# Side chains at the interface of a shikimate kinase minibinder

The target was shikimate kinase from Actinomycetota.

Target sequence: MSGHAAVLVTGMSGVGKSTTLCGLAKRGYVTVDTDDGDWIEVVDGEPLWREPLIDALLSQRRDAPLFVQGTVANQWRFYDRFDAVVLLTAPTDVVLDRLRLRTNNPFGKSADERARILADIAEVEPLLRQSATHEIDTTRPLPEVIDVLVGIAETAV

Starting minibinder sequence: MSEPVKRFTELFDESFKALVEFYKKIEELAKEYGMDKELEEVKKKYREARRALFRLFWAAYGMIKKAE

Predicted structure:
Amino acid sequence: MSGHAAVLVTGMSGVGKSTTLCGLAKRGYVTVDTDDGDWIEVVDGEPLWREPLIDALLSQRRDAPLFVQGTVANQWRFYDRFDAVVLLTAPTDVVLDRLRLRTNNPFGKSADERARILADIAEVEPLLRQSATHEIDTTRPLPEVIDVLVGIAETAV
Amino acid sequence: MSEPVKRFTELFDESFKALVEFYKKIEELAKEYGMDKELEEVKKKYREARRALFRLFWAAYGMIKKAE
Repeated sequence: MSGHAAVLVTGMSGVGKSTTLCGLAKRGYVTVDTDDGDWIEVVDGEPLWREPLIDALLSQRRDAPLFVQGTVANQWRFYDRFDAVVLLTAPTDVVLDRLRLRTNNPFGKSADERARILADIAEVEPLLRQSATHEIDTTRPLPEVIDVLVGIAETAV
Repeated sequence: MSEPVKRFTELFDESFKALVEFYKKIEELAKEYGMDKELEEVKKKYREARRALFRLFWAAYGMIKKAE
């Protein structure tokens, strides 16, 4: 490895992944939000990392820690390439509230959409937890969450 | 990549390819017999199976990592 950590920041939609990554970027850390740009290809309705792009990213020499944010069905194929896999979590009611407020979004407004969100959490979050090296509750103040992430990156190598 | 993880990844690739090839053959049969409407429900089940296959291997990855 390059001597500097690659850290995956993962979690269900609504737990605060983008907010946390933005806070890391504001502190000057190198971040990649895979929900932005061309990292994801939707194949028959399933969002997947474009594996050659992720491979290239993780193969680059680094002069600083790298924080990558993402939650996709094929991410497990890259877990050996990360020095830490950090799961962000929040209570379900907090997640639902955050999703409802995000874009004046109807996700939190219909009973069918709320049920789908809850079913996705119940199905996927256990898989994320099983493979995570660390877990952080994002109801904590954002600076504390970021401090923990930085500490993980500094001790992972 | 560790040898167990490499073998596991290859197994996923083989399984995924087989599922895709199977569905392509069903699609060809549907076209041959003019069954495009009936294919819509089969395609829905295929999409569900693809998602399930990724999730199955995701869950099994955790098991393989514990064996290292």

All structures and binding outcomes described here came from computed models of the complex, not from measurements.

## Charged contacts on the second helix

The first variant, Arg51→Lys/Lys65→Leu, ranked worse than the starting design. On the binder's second helix, Arg51 had formed salt bridges with the target's Glu46, Asp120 and Glu123, and Lys65 with its Asp80. Lysine keeps a positive charge, whereas leucine cannot pair with an acid. The variant could not be placed reliably on the target, so its contacts were unknown, and the starting design remained the baseline.

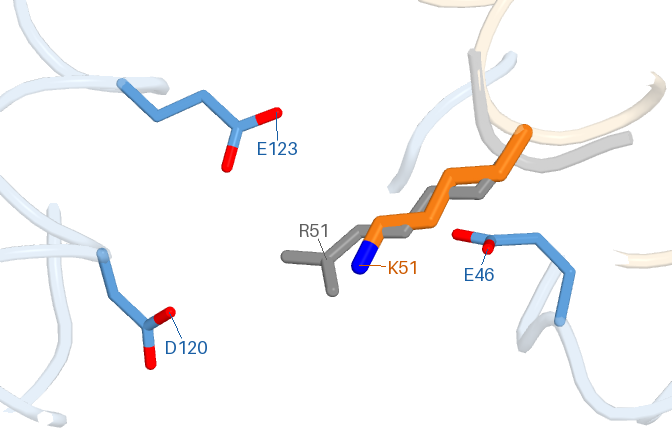
Arg51→Lys near Glu46, Asp120 and Glu123, with the old side chain in gray, the new one in orange and target residues in blue. The close-ups each come from a single predicted structure, whose polar contacts are dashed; some don't hold up in repeat predictions, and the text doesn't count them.

Thr9→His/Arg51→Lys improved predicted binding and became the baseline. On the first helix, Thr9 had only grazed the target's Trp76 and Arg77. The larger histidine rested against both, and binder Phe12 also gained contact with Arg77. Meanwhile, Lys51 gave up the arginine's salt bridges and hardly reached target Glu46. Neither mutation could be credited alone, although the result cast some suspicion on Lys65→Leu in the previous pair.

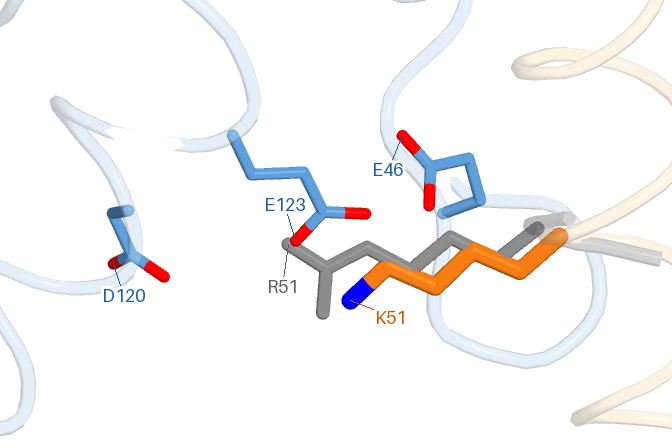
Arg51→Lys beside the target's Glu46, Asp120 and Glu123.

## Around the target's Trp76 and Arg77

Phe57→Gly ranked better and was carried forward. The phenylalanine, on the second helix, had pressed against target Trp76, while glycine left almost no contact there. Glycine is usually costly in a helix, but the binder already surrounded this tryptophan with other aromatic residues. Removing a ring may have relieved crowding and let those neighbors settle.

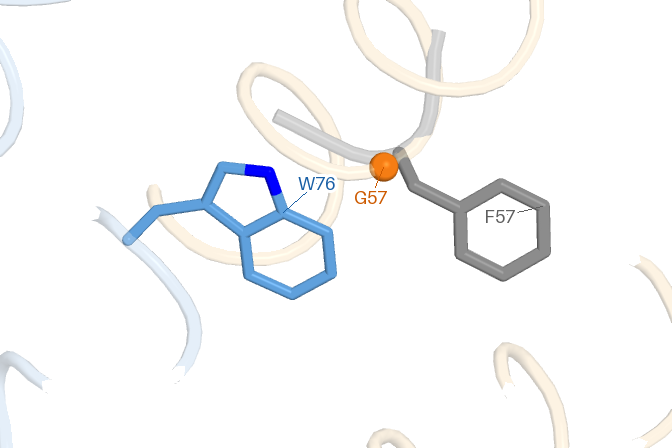
Phe57→Gly next to the target's Trp76.

With Asp13→Phe, predicted binding was sharply reduced, and the baseline kept its aspartate. This first-helix residue had formed a salt bridge with target Arg77, and the phenylalanine variant yielded no dependable model of the complex. An aromatic ring can stack against arginine but cannot balance its charge, so the charge pairing probably mattered here.

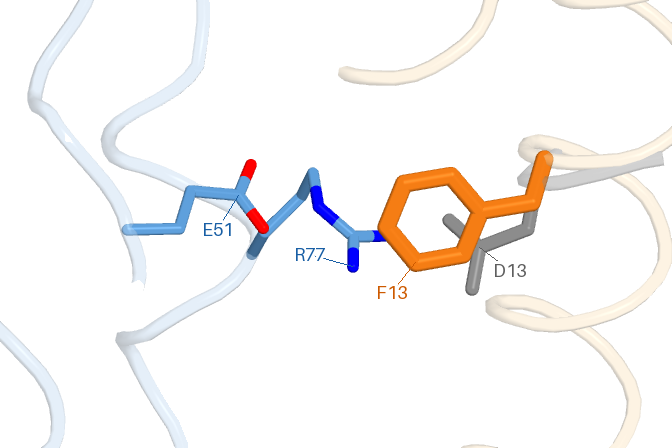
Asp13→Phe with the target's Glu51 and Arg77.

Gly57→Met ranked far worse, so glycine stayed. Methionine restored the packing against target Trp76 that glycine lacked. Both a rigid ring and a flexible chain had now made that contact and fared worse than no side chain at all, which suggested that this spot needed space.

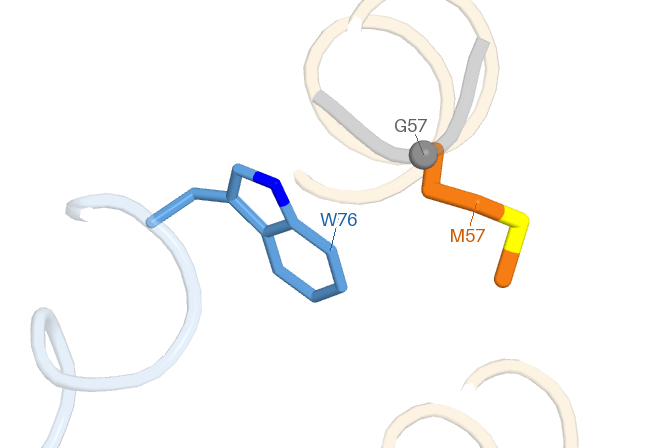
Gly57→Met beside the target's Trp76.

Phe54→Tyr left predicted binding essentially unchanged and was not adopted. From the second helix, either ring lay against the target's Leu48, Ala73 and Asn74. The tyrosine variant also showed a backbone hydrogen bond to target Trp76, with no evident benefit. The ring common to both residues appeared to do the useful work.

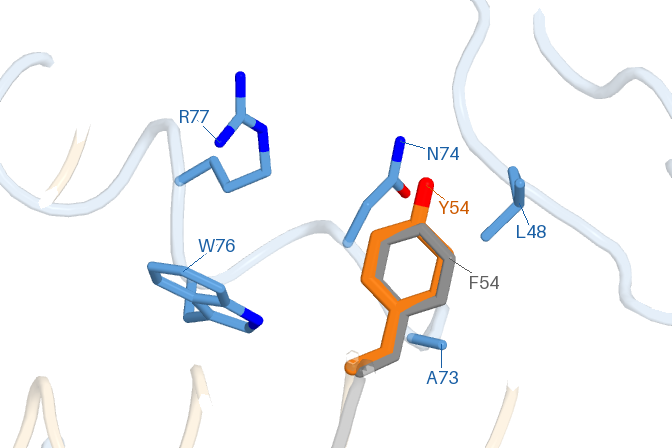
Phe54→Tyr among the target's Leu48, Ala73, Asn74, Trp76 and Arg77.

## The target's Asp44 and Asp80, and the binder's first helix

Arg47→Glu reduced predicted binding and was set aside. The arginine, on the second helix, had leaned on Asp44 in a target loop. Glutamate kept that contact but brought a negative charge close to another, making repulsion a likely explanation. Changes around target Asp80 may have contributed too: binder Met1 lost its contact there, and the similarly charged binder Glu68 came near.

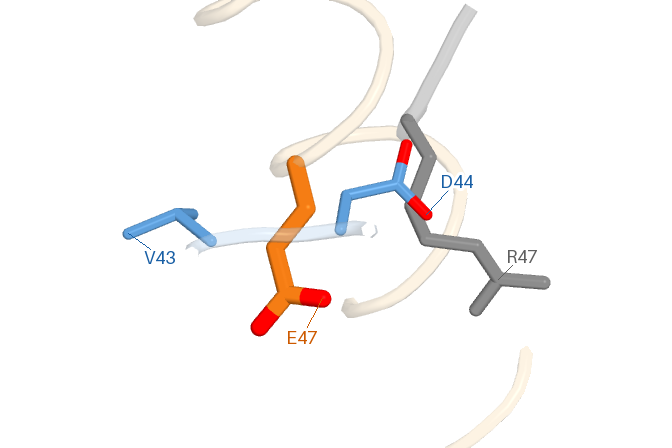
Arg47→Glu alongside the target's Val43 and Asp44.

The Val5→Gln variant ranked far worse, and valine was retained. Both side chains, near the start of the first helix, only brushed target Asp80, so their own contacts explained little. Elsewhere, however, Asp80 lost its hydrogen bond from binder Tyr61 and its salt bridge with binder Lys65. The longer, polar glutamine may have disturbed how this end of the binder sat on the target.

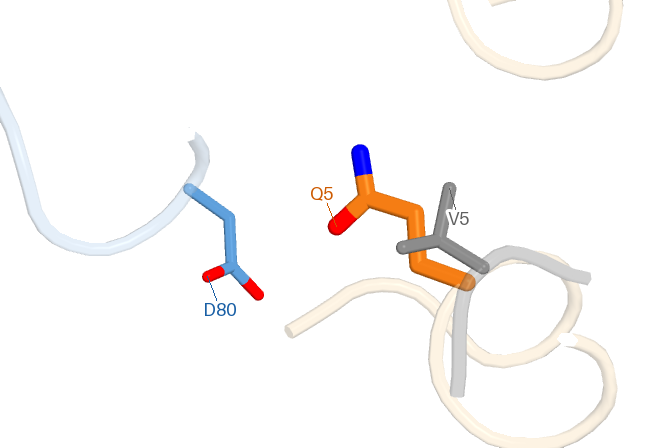
Val5→Gln near the target's Asp80.

Phe16→Met improved predicted binding and joined the baseline. Neither residue at this first-helix position kept a consistent contact with the target, so the interface offered no direct explanation. One possibility is that the more flexible methionine changed how the binder's helices fitted together.

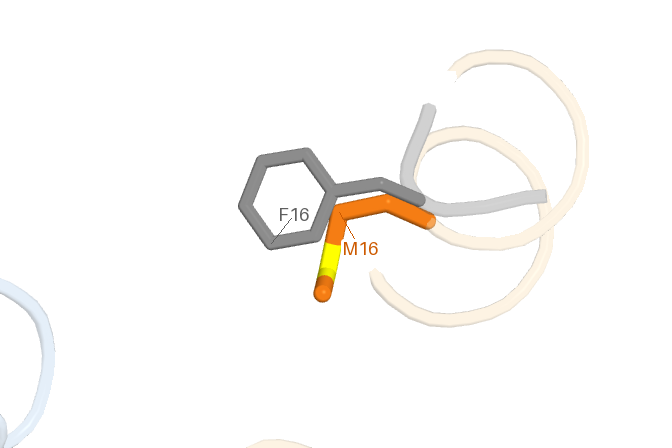
Phe16→Met, with no target residue close enough to be drawn.

Tyr46→Lys/Tyr61→Met ranked worse and was dropped. At position 46 on the second helix, lysine turned simple contact with target Asp44 into a salt bridge. Farther along, Tyr61 had nestled against the target's Trp76 and Tyr79 and hydrogen-bonded to Asp80, whereas methionine reached only Trp76. Binder His9 and Phe12 also lost their packing against target Trp76 and Arg77, respectively. These losses plausibly outweighed the new salt bridge, though the mutations were not tested separately.

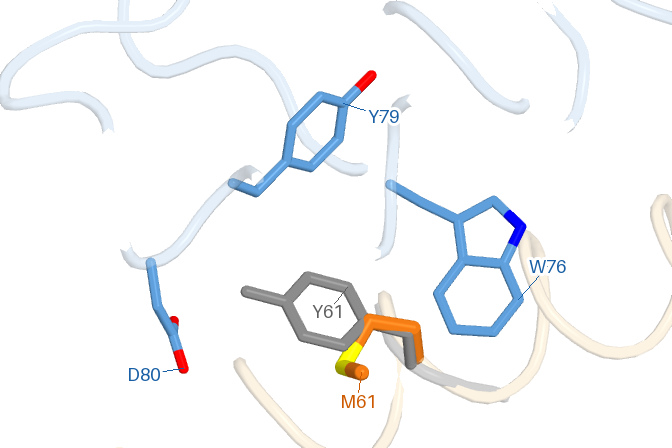
Tyr61→Met with the target's Trp76, Tyr79 and Asp80.

## The patch around the target's Glu123

Predicted binding was about the same with His9→Asn/Arg55→Tyr, and the baseline stood. Asparagine made only glancing contact with the target's Trp76 and Arg77, where histidine had fitted closely. On the second helix, Tyr55 exchanged the arginine's salt bridge to target Glu123 for packing against Ala73, Glu123, Val124 and Leu127, a largely nonpolar target surface suited to a ring. Binder Tyr61 also lost its hydrogen bond to target Asp80. Gains and losses may have cancelled, or each may have been small.

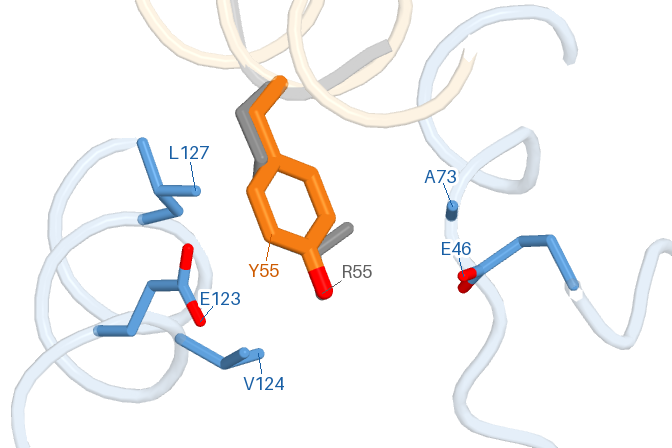
Arg55→Tyr among the target's Glu46, Ala73, Glu123, Val124 and Leu127.

His9→Asn/Lys51→Arg ranked about level with the baseline and was not kept. Asparagine again loosened contact with target Trp76 and Arg77. Arginine formed salt bridges with target Glu46 and Glu123, where lysine had scarcely reached Glu46. The hydrogen bond from binder Tyr61 moved to the backbone of target Asp80, and binder Glu68 approached that same acid. At least in this combination, extra salt bridges brought no net advantage.

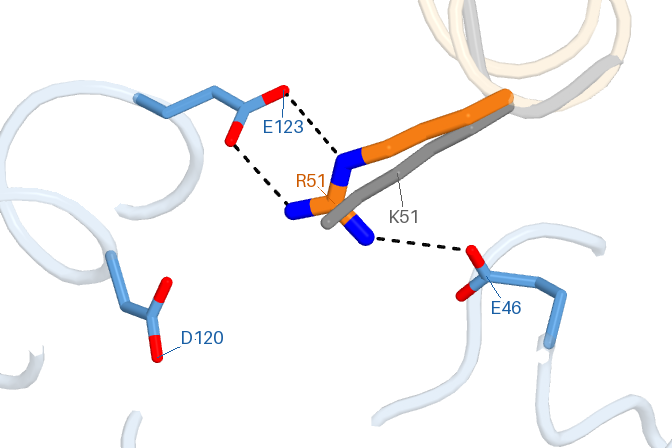
Lys51→Arg facing the target's Glu46, Asp120 and Glu123.

## From the target's Trp76 across to Leu127

Phe8→Leu ranked better and became part of the baseline. Leucine, on the first helix, stayed in contact with target Trp76 just as phenylalanine had, although binder His9 lost its packing there. On the second helix, Arg55 now lay against target Glu123, Tyr61 lay against target Asp80, and Trp58 gained a hydrogen bond to target Ser131. As at position 57, less bulk near Trp76 may have allowed a closer fit elsewhere.

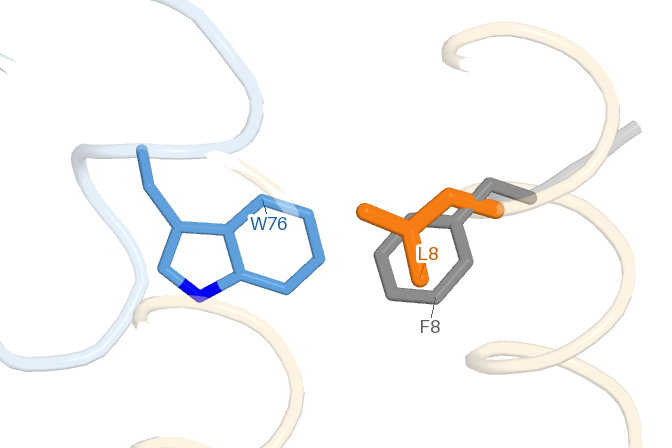
Phe8→Leu next to the target's Trp76.

Tyr46→Asn/Tyr61→Val reduced predicted binding, so both tyrosines stayed. Position 46 merely skimmed target Asp44 before and after. Tyr61, by contrast, had spanned the target's Trp76, Tyr79, Asp80 and Ser131, with a hydrogen bond to Asp80, and the short valine kept only Trp76. Binder Trp58 switched its hydrogen bond from target Ser131 to Tyr79 and gained contact with Val72, while binder Arg50 came away from target Val43. Losing Tyr61 looked the likelier cause, but both variants that replaced it had also replaced Tyr46.

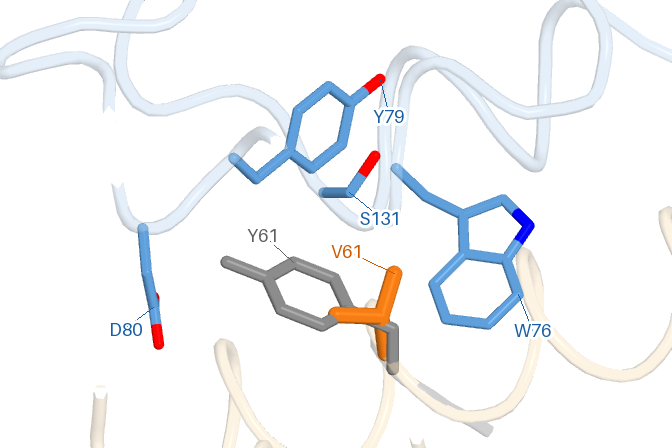
Tyr61→Val with the target's Trp76, Tyr79, Asp80 and Ser131.

The pair Val5→Lys/Gly57→Phe ranked far worse and was discarded. Each mutation turned a faint contact into a definite one: Lys5 formed a salt bridge with target Asp80, and Phe57 pressed against target Trp76. Binder His9 and Lys65 also gained packing against target Trp76 and Ser131, respectively. However, binder Phe54 lost a backbone hydrogen bond to Trp76, and binder Arg50 and Tyr61 no longer rested on target Val43 and Asp80, respectively. Earlier variants had argued against both bulk at position 57 and a long polar residue at position 5, so either mutation, or both, could have been responsible.

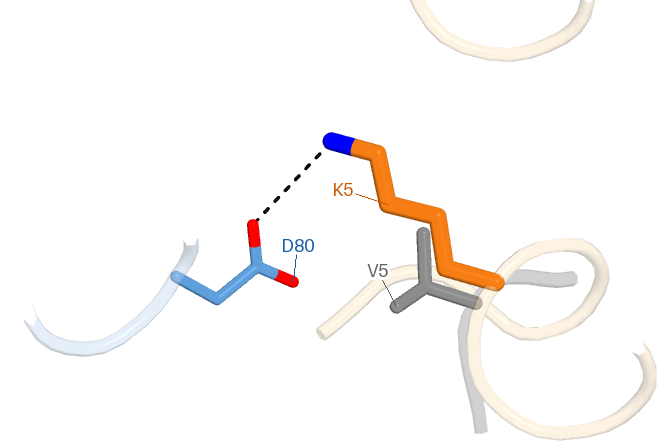
Val5→Lys beside the target's Asp80.

Arg55→Ile made no appreciable difference to predicted binding, and arginine remained. Isoleucine kept the contact with target Leu127 but gave up the packing and salt bridge with Glu123. Binder Lys51 then paired with Glu123 and settled against target Glu46. A neighboring positive charge thus seemed able to cover for the missing one.

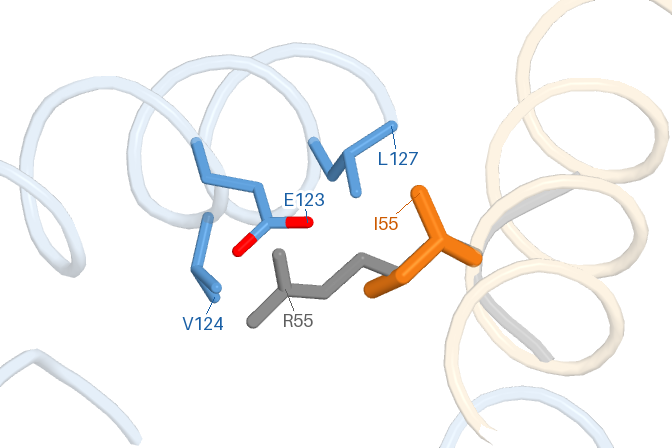
Arg55→Ile near the target's Glu123, Val124 and Leu127.

## The interface as a whole

The best design carried Phe8→Leu/Thr9→His/Phe16→Met/Arg51→Lys/Phe57→Gly. It ranked far better than the start, and its interface was predicted with confidence.

Final minibinder sequence: MSEPVKRLHELFDESMKALVEFYKKIEELAKEYGMDKELEEVKKKYREARKALFRLGWAAYGMIKKAE

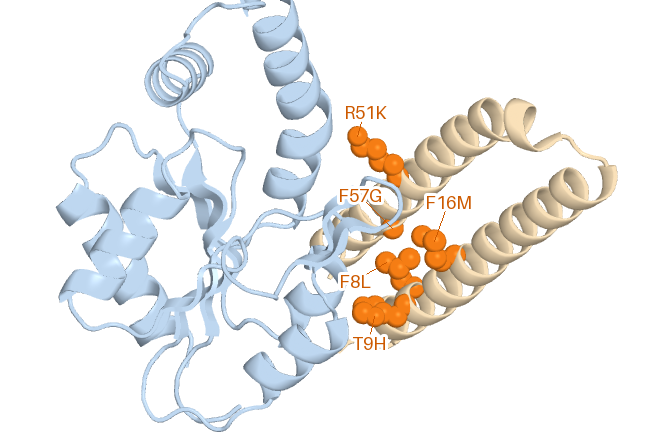
The whole final complex, with the target in pale blue, the binder in pale orange and the side chains that differ from the start as orange spheres.

The predictions favored a binder that enclosed the target's Trp76 in hydrophobic side chains without crowding it. Leu8 and Phe12 did this from the first helix, and Trp58 and Tyr61 from the second. Trp58, which was never varied, also reached the target's nonpolar Val124, Leu127 and Leu128. Tyr61 offered a ring for target Tyr79 and a hydrogen bond for Asp80. At binder position 54, either phenylalanine or tyrosine suited the target's Leu48, Ala73 and Asn74. Leucine was preferred to phenylalanine at position 8, glycine to either larger residue tried at 57, and methionine to phenylalanine at 16, away from the interface.

Around that center, the models favored complementary charges: an acid at binder position 13 for target Arg77, arginine over glutamate at 47 beside target Asp44, and probably lysine at 65 for target Asp80. Binder positions 51 and 55, near target Glu123, appeared more forgiving.

The changes to avoid, by these predictions, were bulk at binder position 57, a ring in place of Asp13, a negative charge at 47, a long polar side chain at 5 and, less certainly, the loss of Tyr61. Added contacts alone did not ensure better predicted binding, and near the target's Trp76 the models often preferred a little more room.